Designing a minibinder against SdhE

The binder covers a mostly helical surface of the FAD assembly factor SdhE, where hydrophobic side chains lie between charged residues and neighboring loops. It is an 89-residue minibinder that meets this surface with its first and third helices. All structures and binding effects here are model predictions, and experiments might show something different.

Target sequence: MIVETSEARLKRMRMRSWRRGTKEMDLILGPWADEMLASLDEATLTLYDALLEENDQDLYLWVSGALPCPEVYAELLTTIAHFARSRHLNVRA

Starting binder: NEELSESEEKAKRVLKAIKLMKKALKKAKKKGEYDEDDIEKIIEALEGQSELVLWFMGLFFRVRVKELGLSEEVYESFMKKLKKLIKKQ

Computed backbone of the complex, before any changes:
Amino acid sequence: MIVETSEARLKRMRMRSWRRGTKEMDLILGPWADEMLASLDEATLTLYDALLEENDQDLYLWVSGALPCPEVYAELLTTIAHFARSRHLNVRA
Amino acid sequence: NEELSESEEKAKRVLKAIKLMKKALKKAKKKGEYDEDDIEKIIEALEGQSELVLWFMGLFFRVRVKELGLSEEVYESFMKKLKKLIKKQ
């Protein structure tokens, strides 16, 4: 069933978001995935699944804006970056 | 192309800052206290970076401080200097 496959996909993507090679990437991707994955449309979900395959150093440099990212990820990474900044800014300056 | 060269140089300085941070905090863990000179080297490597980059460096630093069980004072000292950089730029 497509519904069962979708649930397994979301669980896998959520796990992949929290189980990075670095704690920094856990804290950038994990909370965003918890909040957003269930509400993403199919195109964005597919794009995020592709993003999860990128290495942590590239992801960190892209999400922070230290390096230009592939244009396909630009809107998605901007959303993730602002979510992460907003969350951490609200946790005691 | 001057703009492309500047972007590449900024990225290299961020990677340098990450390397310096890992080295400094590993050293601090061994000694039980941090070295202010090591913090200054990290901050120097971050000069000229955007506010967003500096904020993510703050996150990176805090995560490492907590992971190594170092005092929150170490993070607070680092963030104080980062905020000064943001104001300069």

Every edit is to the binder. Each mutant is made from, and compared with, the template, meaning the best design so far.

F56Y adds a hydroxyl to a helix 3 ring that rests against target I28, Y60, V63, S64, A81 and A84. The variant shows poorer predicted binding. It has no reliably modelled pose, but this largely nonpolar site probably offers little room or compensation for burying a polar group.

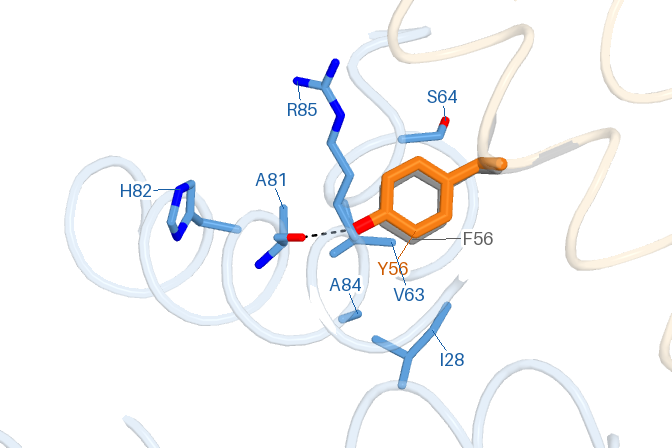
F56Y is shown with the old side chain in gray, the new one in orange, and target residues including I28, V63, S64, A81 and A84 in blue. Only one of the repeated predictions is pictured each time, with dashes for its possible hydrogen bonds; some don't hold up in repeat predictions, and the text doesn't count them.

L59N changes a helix 3 leucine that touches target I28 and H88. After this edit, the binder is expected to bind more loosely. Its placement becomes uncertain, plausibly because asparagine, though similar in size, is too polar to replace leucine's hydrophobic packing.

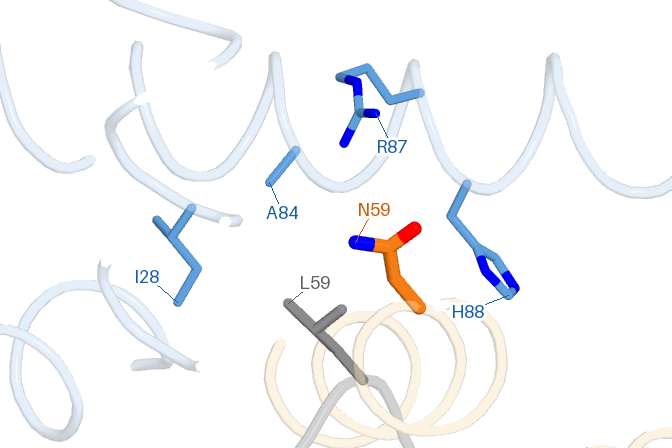
L59N is shown with target I28, A84, R87 and H88.

I86K puts a lysine on helix 4, where isoleucine makes no lasting contact with the target. I'd call it a predicted winner, and it joins the template. The lysine finds no stable partner either, although binder V63 now reaches target L27. The contacts give no direct explanation.

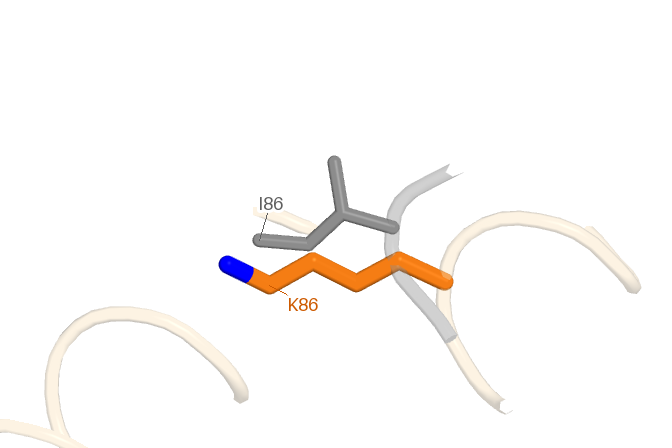
I86K is shown with no target residue near enough to draw.

F56V replaces the ring lying against target I28, V63, S64, A81 and A84 with a small branched side chain. A quick look at the prediction suggests that it hurts binding badly. No dependable pose emerges. Valine presumably cannot span the site, so being hydrophobic is not enough here.

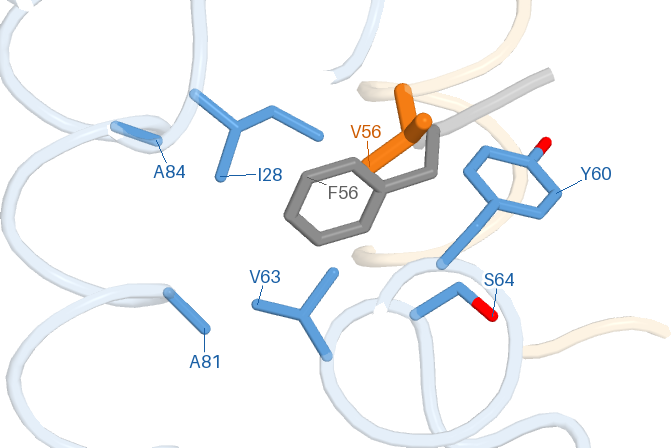
F56V is shown with target I28, Y60, V63, S64, A81 and A84.

R64E reverses the charge of a helix 3 arginine that forms a salt bridge with target E24. The variant shows essentially unchanged predicted binding, and the template stays. The glutamate sits near the like charge of target E24, and binder V53 loses a backbone hydrogen bond to target S64. However, binder K22 now pairs with target E24, which may offset the cost.

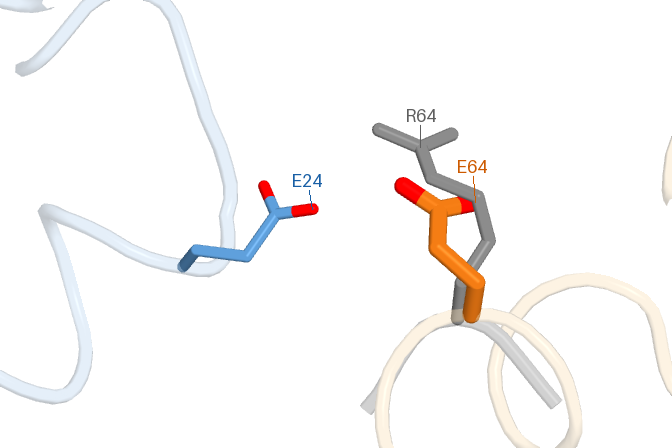
R64E is shown with target E24.

W55Q removes a helix 3 tryptophan that leans on target R85 and H88. After this edit, the model has the binder holding more loosely. The glutamine hydrogen-bonds to target R85 and binder F56 gains contact with that arginine, but binder E51 loses its salt bridge to it. The new bond apparently cannot repay the loss of both the broad ring and the charge pair.

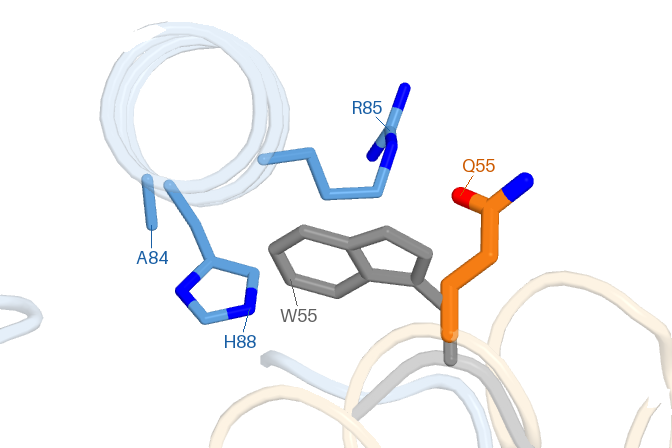
W55Q is shown with target A84, R85 and H88.

K10S shortens a helix 1 lysine that has no consistent target contact. I'd call this a computed win, and it is carried forward. The serine only grazes target A66, too little to explain the gain, though a small, uncharged residue may sit more easily at the rim. Binder V63 also loses its contact with target L27.

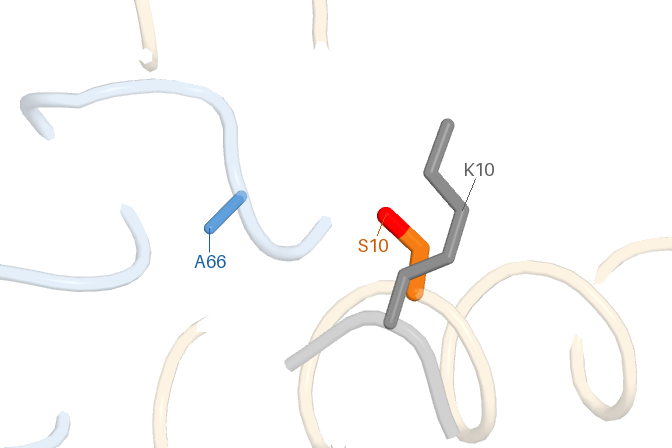
K10S is shown with target A66.

E51V replaces the helix 3 glutamate that pairs with target R85. At a glance, it seems to hurt modelled binding severely. Valine makes no persistent contact with the target, which suggests that the salt bridge helps hold this end of the helix in place. In contrast to R64E, no substitute pairing appears.

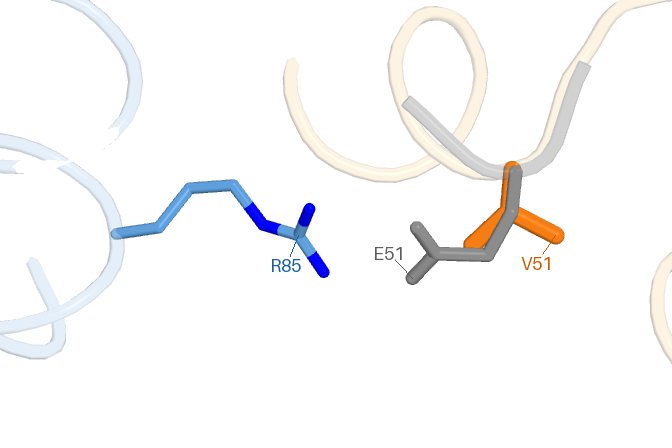
E51V is shown with target R85.

M57A trims a helix 3 methionine that has no regular target contact in the current template. The variant shows better predicted binding and becomes the template. The alanine makes a backbone hydrogen bond to target Y60, as the methionine did in the starting design. Removing bulk may let the helix settle against that tyrosine.

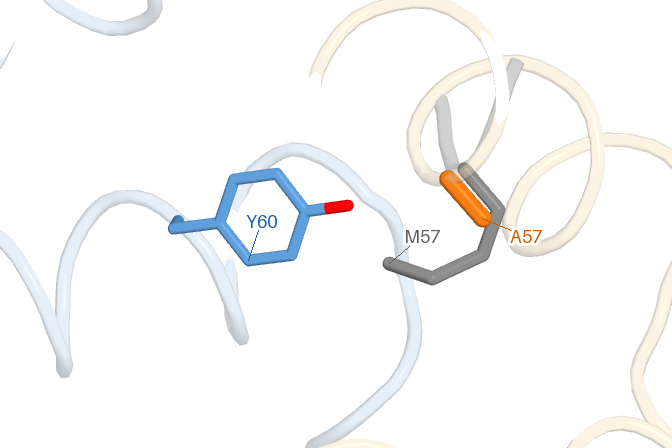
M57A is shown with target Y60.

V14Y/W55Y changes a helix 1 valine touching target L61 and A66, along with the tryptophan against target R85 and H88. After these edits, the binder is predicted to bind far more loosely. Both tyrosines keep the old contacts. Binder Y14 adds packing and a hydrogen bond with target Y60, and binder Y55 bonds to the backbone of target A84. Meanwhile, binder F56 loses target V63, and binder A57 loses its bond to target Y60. The new contacts may displace the central helix, but neither edit can be blamed alone.

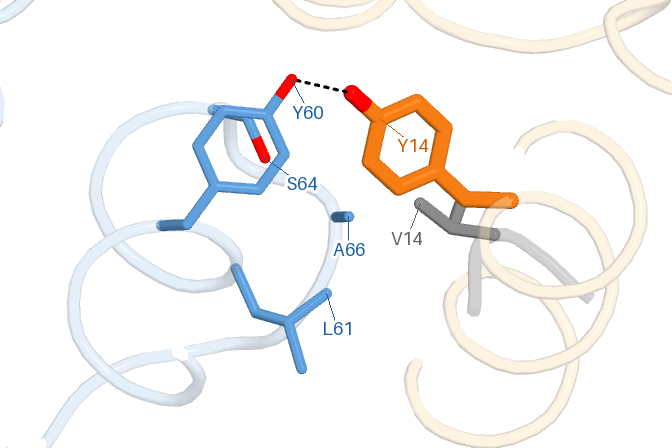
V14Y is shown with target Y60, L61, S64 and A66.

L15N puts a polar amide in place of a helix 1 leucine that contacts target Q57 and L61. I'd call it neutral for predicted binding, and the template keeps leucine. The asparagine merely brushes target L61, so this packing appears dispensable. The same substitution was costly at binder position 59, a reminder that location matters as much as residue type.

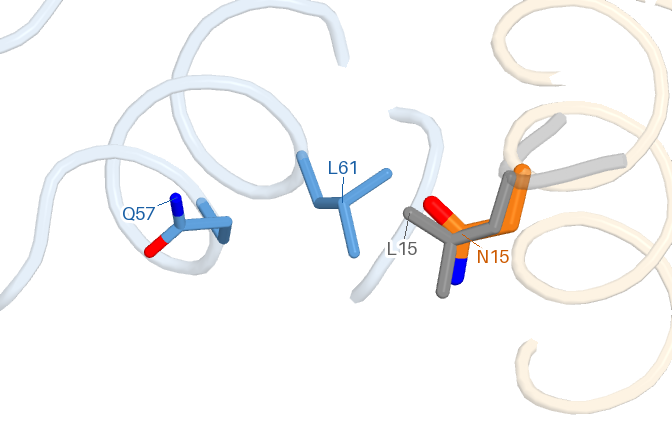
L15N is shown with target Q57 and L61.

V53T/F60M alters two helix 3 residues. The valine touches target G65 and A66 and shares a backbone hydrogen bond with target S64, while the phenylalanine lies against target E24 and Y60. On a quick reading, the pair seems to help computed binding, and both edits are kept. Threonine retains the backbone bond and the contact with target A66, and adds a hydrogen bond to the backbone of target S64. Methionine keeps the ring's partners, and binder W55 gains target V91. A hydroxyl satisfying the target backbone and a more flexible side chain could each help, but their effects are not separated.

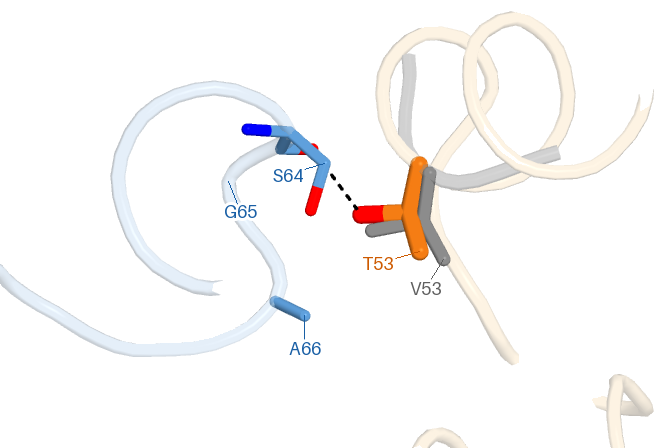
V53T is shown with target S64, G65 and A66.

W55I/F56L makes two neighboring aromatics aliphatic. In this template the tryptophan touches target A84, R85, H88, V91 and A93 and bonds to the backbone of target V91, while the phenylalanine fills its usual site. The variant shows much poorer predicted binding. Isoleucine reaches only target H88 and L89, and leucine gives up target A81, A84 and R85. Binder L52 and L59 pick up contacts, but binder T53 loses its backbone-to-backbone bond with target S64. Together, the smaller side chains probably leave the center of the interface underfilled.

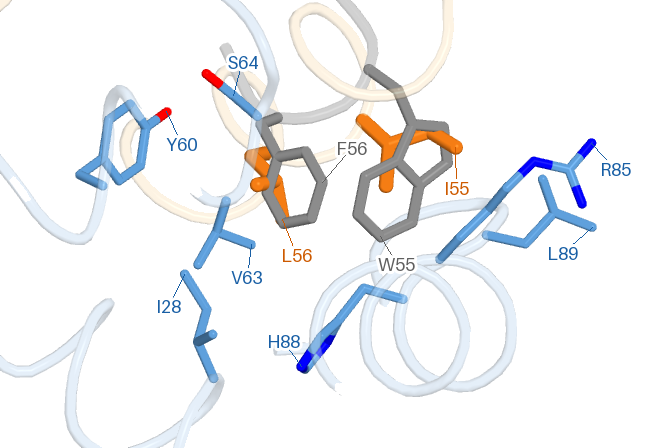
W55I/F56L is shown with target I28, Y60, V63, S64, R85, H88 and L89.

M60W enlarges the methionine resting on target E24 and Y60. After this edit, the binder is expected to hold less tightly. Tryptophan keeps both partners and hydrogen-bonds to target E24, yet binder F56 loses contact with target R85. The bulky indole may disturb nearby packing by more than its bond is worth.

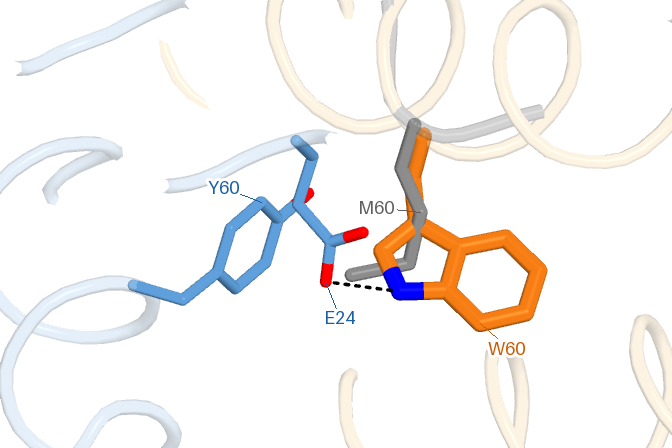
M60W is shown with target E24 and Y60.

V14W/E51H changes the valine beside target L61 and A66 and the glutamate paired with target R85. I'd call the combination a heavy loser for predicted binding. The model cannot place this mutant with confidence. Losing the negative charge could be enough, judging by E51V, and crowding by the tryptophan may add to it.

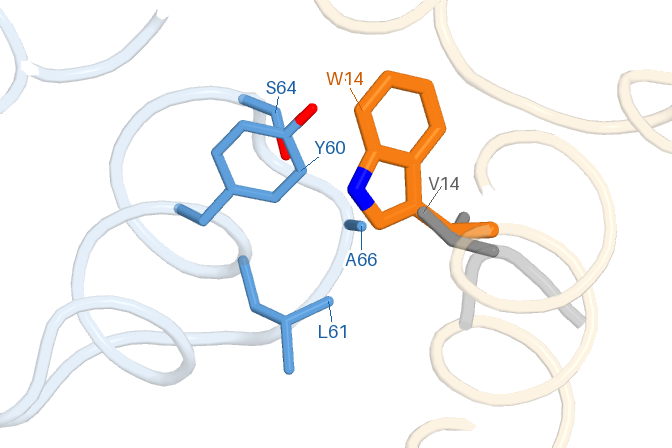
V14W is shown with target Y60, L61, S64 and A66.

V14M/F56L lengthens that same valine and replaces the ring that contacts target I28, Y60, V63, S64, A81, A84 and R85. In brief, the pair seems to hurt modelled binding greatly. There is no trustworthy pose to inspect. Both mutants containing F56L fare badly, which fits a need for the ring, although that edit is never tested alone.

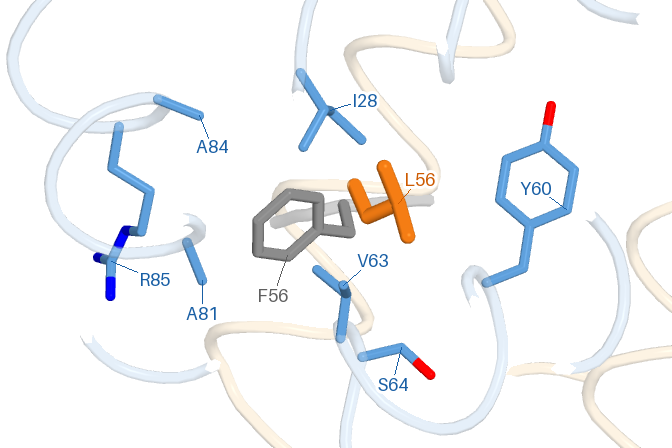
F56L is shown with target I28, Y60, V63, S64, A81, A84 and R85.

The best design overall carries K10S/V53T/M57A/F60M/I86K. It is predicted to bind far better than the starting binder, and its interface is modelled with confidence.

Final binder: NEELSESEESAKRVLKAIKLMKKALKKAKKKGEYDEDDIEKIIEALEGQSELTLWFAGLMFRVRVKELGLSEEVYESFMKKLKKLKKKQ

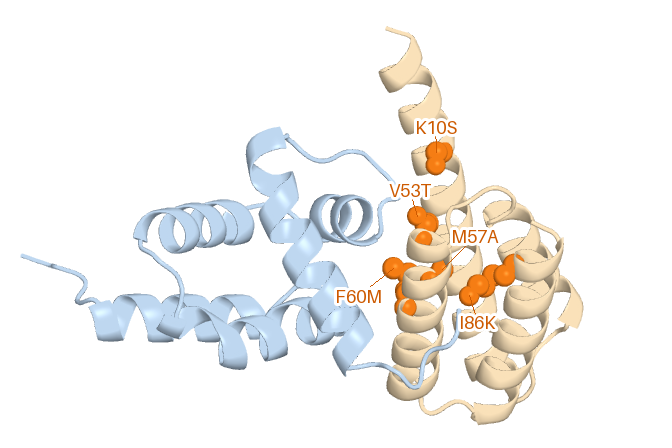
The final complex is shown with the target in pale blue, the binder in pale orange, and side chains that differ from the start as orange spheres.

The predictions favor a binder whose third helix carries the interface. They prefer phenylalanine at binder position 56, in the site around target I28, V63, A81 and A84, flanked by tryptophan at 55 against target R85 and H88 and leucine at 59 against target I28 and H88. They also favor glutamate at binder position 51 to pair with target R85. The salt bridge from binder R64 matters less, perhaps because binder K22 can take over.

Around that core, the favored binder has a small alanine at 57 and, judged as a pair, a hydrogen-bonding threonine at 53 with a flexible methionine at 60. Serine at 10 and lysine at 86 help for unclear reasons, although the lysine touches target A93 in the final model. Binder position 15 tolerates asparagine. Valine is the cautious choice at 14, where larger residues appear only in double mutants that fare badly.

The predictions argue against shrinking the central aromatics, making the hydrophobic core more polar, removing the acid at binder position 51 or placing tryptophan at 60. Several mutants gain a hydrogen bond and still lose predicted binding, so a new bond seems worth having only when the surrounding contacts survive.